# Reshaping an antibody's interface with a carrier domain

A methionine sits on a helix of the target, its flexible, oily side chain met by a cluster of antibody phenylalanines. The target is a carrier domain-containing protein from a Planctomycetota bacterium, and the binder is an antibody Fv. All structures and changes in binding described here come from computation, not experiment.

Target sequence: MDVNDKDVREVFTEELGISEDQIVATLEYNTISEWDSIAHMRLIAALENKFDIMIDVDDVIEMSTFAIACDTVKKYVSEN

Starting antibody: VH: QVQLVQSGAEVRKPGASTKVSCKASGYTGPFDFIHWVRQAPGQGLEWMGIIDRNRGDTTYAQKLQGRVTMTRDTSTSTVYMELSSLRSEDTAVYYCARFSFSPGGAREDNHYWGQGTLVTVSS VL: QSVLTQPSSVSGTPGQRVTISCSGSSSNIGGFGVNWYQQLPGTAPKLLIYGNNRRPSGVPDRFSGSKSGTSASLAISGLQSEDEADYYCAAIDSSTFRGVFGGGTKLTVL

Numbering runs sequentially along each chain, and antibody residues are marked heavy or light. Each variant is built on, and compared with, the best design so far: the incumbent.

## 1. Heavy 52 and 58, light 95

This variant changes D to E at heavy position 52, T to N at heavy position 58 and S to Y at light position 95. Heavy D52, in CDR-H2, hydrogen bonds to target S37, while heavy T58 and light S95 only graze target I38 and R42, respectively.

It ranks far worse, and no reliable pose emerges. The longer glutamate may overshoot the serine, though any of the substitutions could be responsible.

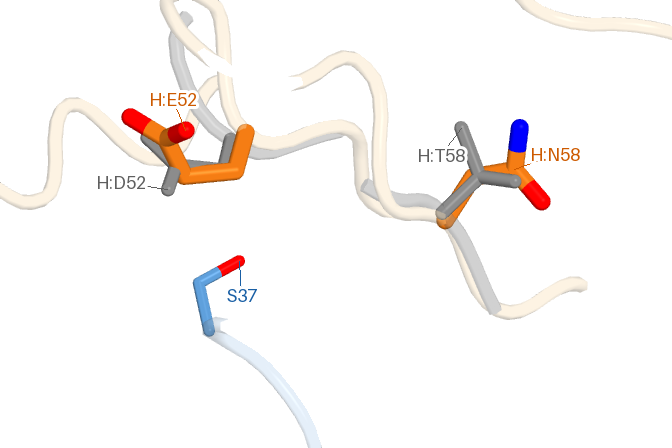
D to E at heavy position 52 and T to N at heavy position 58 are shown with target S37, with old side chains gray, new ones orange and the target blue. Only one of the repeated predictions is pictured each time, with dashes for its possible hydrogen bonds; the text goes by what most predictions agree on, which may be fewer bonds.

## 2. Light 97

Light F97, in CDR-L3, rests against target I38 and M41. The substitution is F to K at position 97.

The change is expected to reduce affinity sharply. The complex cannot be modelled with confidence, but a positive charge plausibly suits neither this hydrophobic patch nor nearby target R42.

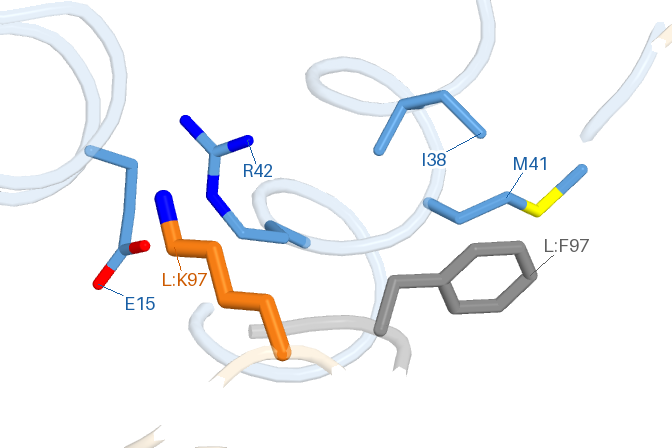
F to K at light position 97 is overlaid on the earlier pose with target E15, I38, M41 and R42.

## 3. Heavy 30 and 52, light 96

Here P to Y at heavy position 30 joins D to K at heavy position 52 and T to I at light position 96. Heavy P30 lies against target I61, heavy D52 bonds to target S37, and light T96 skims target I38 and R42.

The result ranks far below the incumbent, with no dependable placement. Reversing the charge beside the serine is a plausible cause, but it is not isolated.

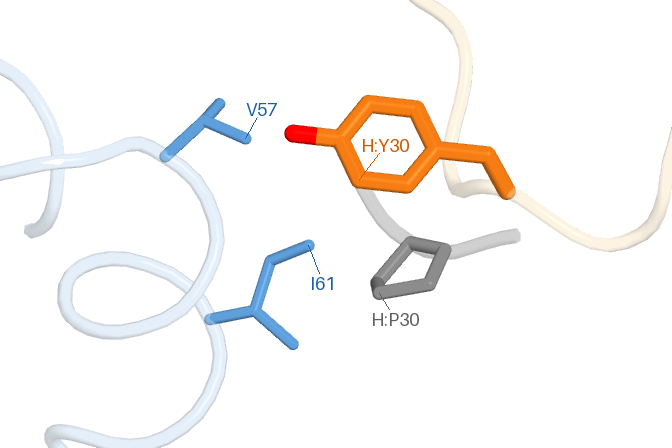
P to Y at heavy position 30 is superimposed on the earlier pose with target V57 and I61.

## 4. Heavy 55 and 102, light 98

The substitutions are R to N at heavy position 55, S to L at heavy position 102 and R to S at light position 98. Only heavy R55 has a steady target partner, hydrogen bonding to N30.

Predicted affinity falls steeply. The binding geometry is too uncertain for contacts to reveal why.

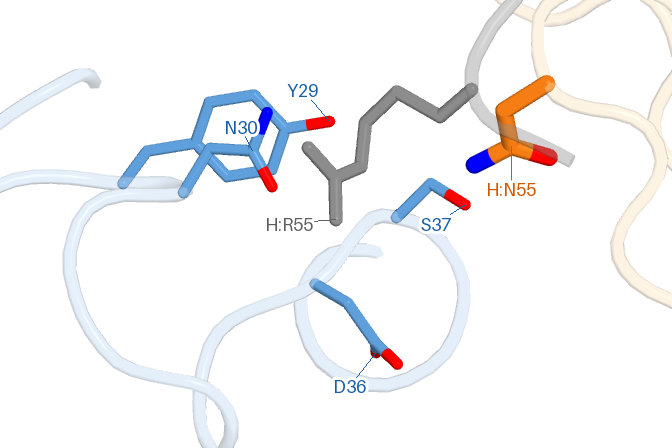
R to N at heavy position 55 appears with target Y29, N30, D36 and S37.

## 5. Heavy 55, 58 and 105

The heavy chain takes R to E at position 55, T to K at position 58 and G to Y at position 105. Heavy R55 bonds to target N30, heavy T58 brushes target I38, and heavy G105, in CDR-H3, just reaches target M54.

This variant ranks better and becomes the incumbent. Heavy Y105 packs against target M41, V57 and V60, while heavy E55 and K58 make only glancing contact. Heavy S102 gains a hydrogen bond to target E48, although heavy P103 leaves target M41 and heavy G104 loses its backbone bond to target I55. Covering hydrophobic surface with a ring may explain the gain, but the credit belongs to the set.

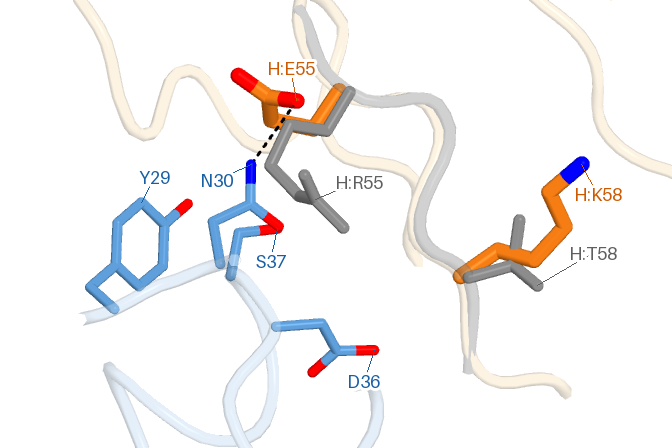
R to E at heavy position 55 and T to K at heavy position 58 appear with target Y29, N30, D36 and S37.

## 6. Light 31

G to A at light position 31 adds a methyl group to a CDR-L1 residue with no lasting target contact.

The ranking hardly moves, so glycine stays. The backbone of light A31 hydrogen bonds to target N49, and light F32 gains contact with target A46. Neither interaction uses the methyl, which may be why it adds little.

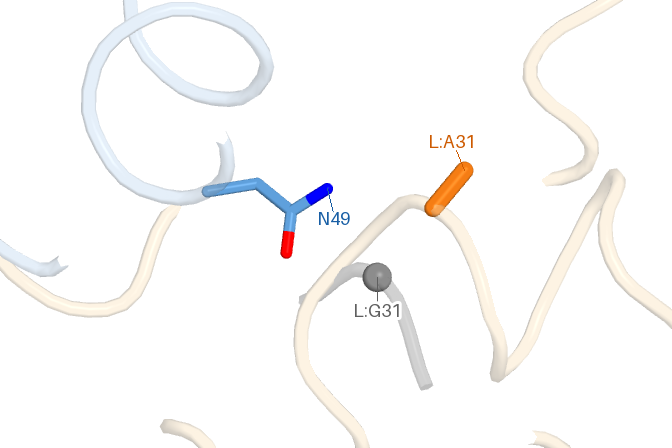
G to A at light position 31 is shown with target N49.

## 7. Heavy 52

D to Q at heavy position 52 alters a residue that touches and hydrogen bonds to target S37.

This substitution alone ranks far worse and leaves no trustworthy pose. Like glutamate and lysine earlier, glutamine is longer than aspartate, suggesting that the site needs a short reach, perhaps along with the negative charge.

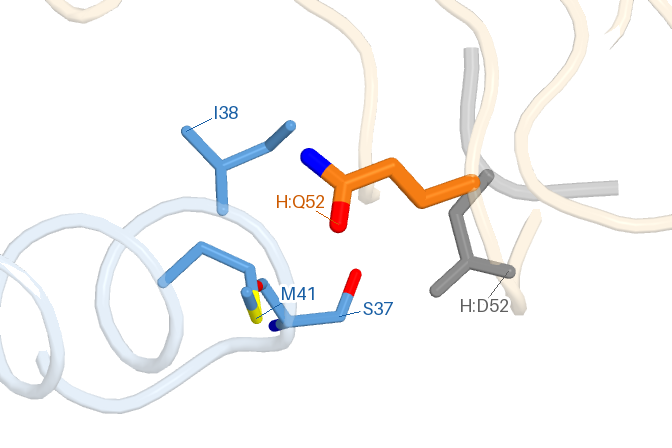
D to Q at heavy position 52 is overlaid on the earlier pose with target S37, I38 and M41.

## 8. Light 98

R to S at light position 98 now comes alone. This CDR-L3 arginine has no persistent contact with the target.

The substitution is expected to enhance affinity and is carried forward. The serine has no steady partner either, but the interface shifts. Heavy E55 bonds to target Y29, heavy F31 reaches target V60, and heavy P103 meets target E48. Meanwhile, target V60, V57 and I38 lose packing from heavy Y105, heavy R107 and light F97, respectively.

The benefit seems indirect, perhaps arising from how the loops settle. Variant 4 also contains this substitution, so its companions there probably account for that decline.

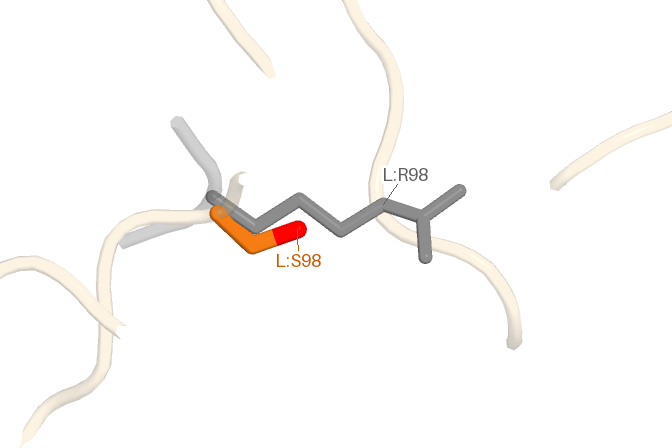
R to S at light position 98 is shown with the old binder laid onto the new pose and no target residue near enough to draw.

## 9. Heavy 33

Heavy F33, in CDR-H1, sits against target S37, I38 and M41. F to Y at position 33 gives its ring a hydroxyl.

Predicted affinity is essentially unchanged, and the incumbent stands. Tyrosine keeps the packing and adds a hydrogen bond to the backbone of target S37. That bond may only repay the cost of taking the hydroxyl out of water.

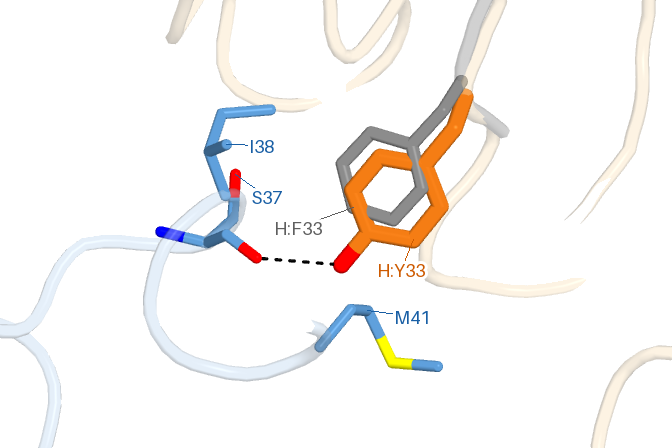
F to Y at heavy position 33 appears with target S37, I38 and M41.

## 10. Heavy 30 and 102, light 32

This variant combines P to R at heavy position 30, S to D at heavy position 102 and F to V at light position 32. Heavy P30 touches target I61, and heavy S102 touches target A45 and bonds to target E48. Light F32 spans target E15, R42, A45 and A46.

It ranks worse. Heavy R30 still meets target I61, but light V32 retains only target A45, heavy D102 loses the bond to target E48, and heavy R107 loses its salt bridge to target D56. Reduced coverage and an acid near target E48 probably outweigh new light-chain hydrogen bonds to target N49 and E15.

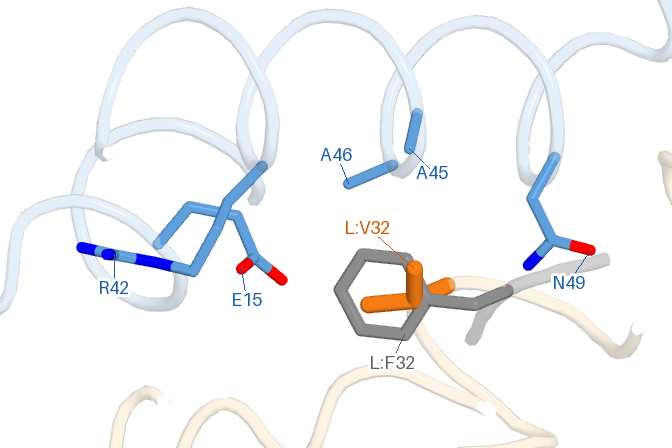
F to V at light position 32 is shown with target E15, R42, A45, A46 and N49.

## 11. Heavy 101

F to Q at heavy position 101 replaces a CDR-H3 ring that only brushes target A45.

The swap is expected to reduce affinity. Glutamine grazes target M41 and A45. Elsewhere some packing is gained, but heavy E55 loses its bond to target Y29, and heavy F31 and I50 release target V60 and I38, respectively. The ring may support the loop's shape despite touching little of the target.

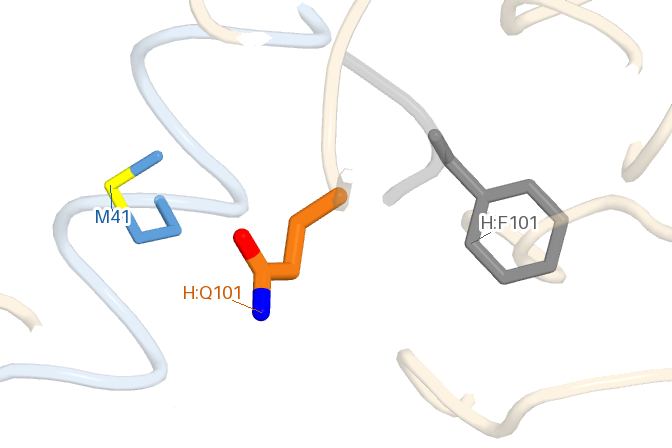
F to Q at heavy position 101 appears with target M41.

## 12. Heavy 30

P to W at heavy position 30 enlarges a CDR-H1 residue resting on target I61.

The variant ranks about level with the incumbent and is not kept. Tryptophan meets the same isoleucine, and heavy E108 picks up target V57. The extra bulk apparently finds little more to cover.

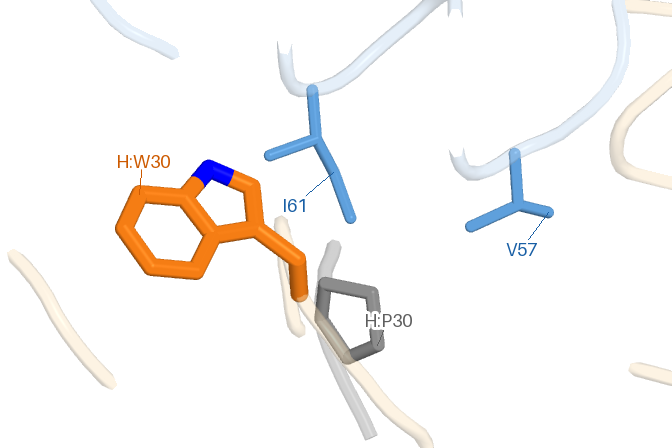
P to W at heavy position 30 is shown with target V57 and I61.

## 13. Heavy 31 and 33, light 94

F to M at heavy position 31 accompanies F to Y at heavy position 33 and S to A at light position 94. Heavy F31 contacts target H40, M41, V60 and I61, heavy F33 covers target S37, I38 and M41, and light S94 hydrogen bonds to target E14.

No clear change in affinity is predicted, so the incumbent remains. Heavy M31 packs against target M41, V57 and V60, heavy Y33 again bonds to the target backbone, and light A94 gives up the bond to target E14. Methionine seems a workable hydrophobic substitute, though gains and losses may cancel.

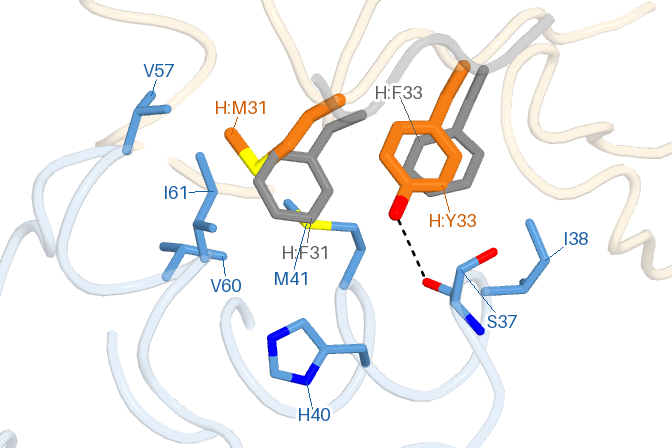
F to M at heavy position 31 and F to Y at heavy position 33 appear with target S37, I38, H40, M41, V57, V60 and I61.

## 14. Heavy 52, 57 and 107

The heavy chain receives D to V at position 52, D to H at position 57 and R to H at position 107. Both aspartates hydrogen bond to target S37, and the arginine forms a salt bridge with target D56.

A large reduction in affinity is expected, and the pose is unresolved. Valine cannot replace the side-chain hydrogen bond of heavy D52, which fits that position's sensitivity, but either histidine may contribute.

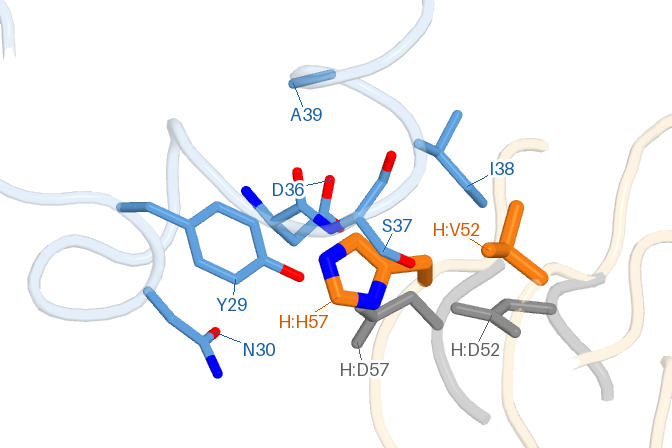
D to V at heavy position 52 and D to H at heavy position 57 are overlaid on the earlier pose with target Y29, N30 and D36 through A39.

## 15. Heavy 33 and 57, light 97

F to Y at heavy position 33 returns with D to G at heavy position 57 and F to L at light position 97. Heavy F33 covers target S37, I38 and M41. Heavy D57 bonds to target S37 and touches target I38 and the like-charged D36, while light F97 now lies against target E15 and R42.

The ranking is much the same, and nothing is carried forward. Heavy Y33 bonds to the backbone of target S37, heavy G57 only skims target I38, and light L97 keeps target R42. Relief of charge repulsion may offset the lost bonds, and leucine, unlike lysine, preserves a nonpolar surface.

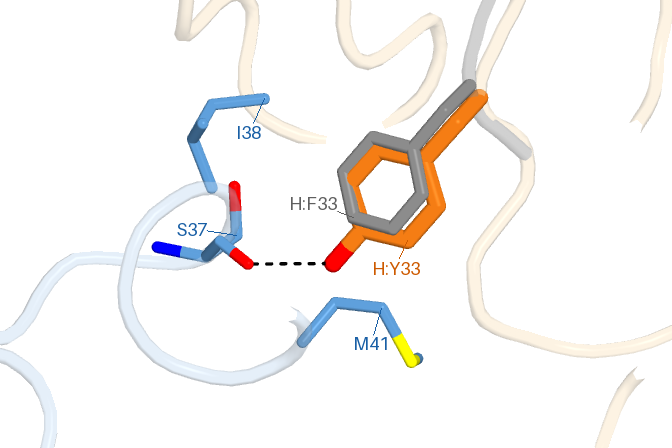
F to Y at heavy position 33 is shown with target S37, I38 and M41.

## 16. Heavy 104 and 108, light 94

The substitutions are G to L at heavy position 104, E to T at heavy position 108 and S to D at light position 94. The backbone of heavy G104 bonds to target E48, heavy E108 grazes target V57, and light S94 bonds to target E14.

This combination ranks worse. Heavy L104 meets target V57 but loses the backbone bond, heavy T108 has no steady contact, and light D94 sits near target E15. Repulsion between those acids, or the loss of glycine's flexibility, could explain the decline.

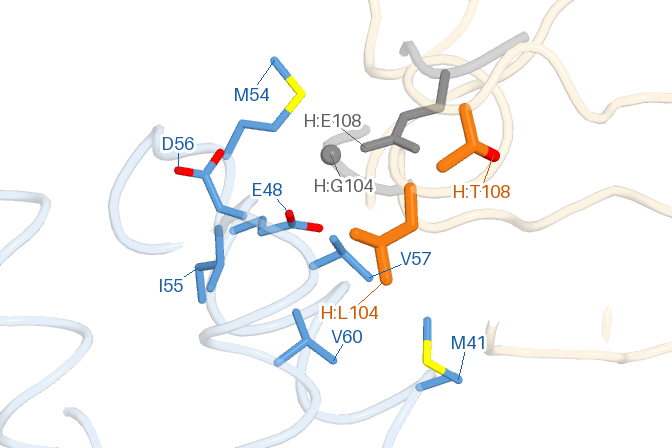
G to L at heavy position 104 and E to T at heavy position 108 appear with target M41, E48, M54 through V57, and V60.

## What this target wants from a binder

The best design is variant 8, which ranks far better than the start and has a confidently predicted interface. It carries R to E at heavy position 55, T to K at heavy position 58, G to Y at heavy position 105 and R to S at light position 98.

Final antibody: VH: QVQLVQSGAEVRKPGASTKVSCKASGYTGPFDFIHWVRQAPGQGLEWMGIIDRNEGDKTYAQKLQGRVTMTRDTSTSTVYMELSSLRSEDTAVYYCARFSFSPGYAREDNHYWGQGTLVTVSS VL: QSVLTQPSSVSGTPGQRVTISCSGSSSNIGGFGVNWYQQLPGTAPKLLIYGNNRRPSGVPDRFSGSKSGTSASLAISGLQSEDEADYYCAAIDSSTFSGVFGGGTKLTVL

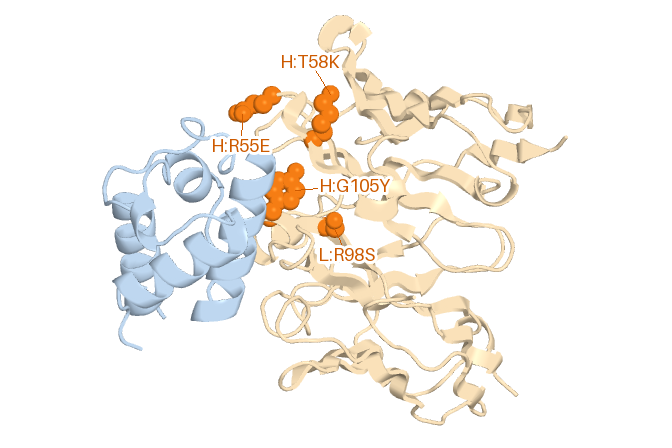
The final complex shows the target in pale blue and the antibody in pale orange, with side chains that differ from the start as orange spheres.

The predictions favor hydrophobic cover around target M41, supplied by heavy F31, F33 and Y105. Tyrosine serves about equally at heavy 33, and methionine at heavy 31 is tolerated in combination. Around target R42, they favor a broad ring at light 32 and a nonpolar side chain at light 97.

The clearest polar preference is the short heavy D52 beside target S37, since every variant replacing it ranks far worse. Heavy D57 appears more negotiable. The favored design also pairs small heavy S102 and G104 with target E48, heavy R107 with target D56, and heavy E55 with target Y29, although none of these is tested alone. Behind the contacts, serine is preferred to arginine at light 98, and phenylalanine to glutamine at heavy 101.

The predictions argue against longer side chains at heavy 52, lysine at light 97 and, more tentatively, new acids near target E15 or E48. Extra bulk at heavy 30 brings no clear gain, and an added hydrogen bond does not by itself ensure higher predicted affinity.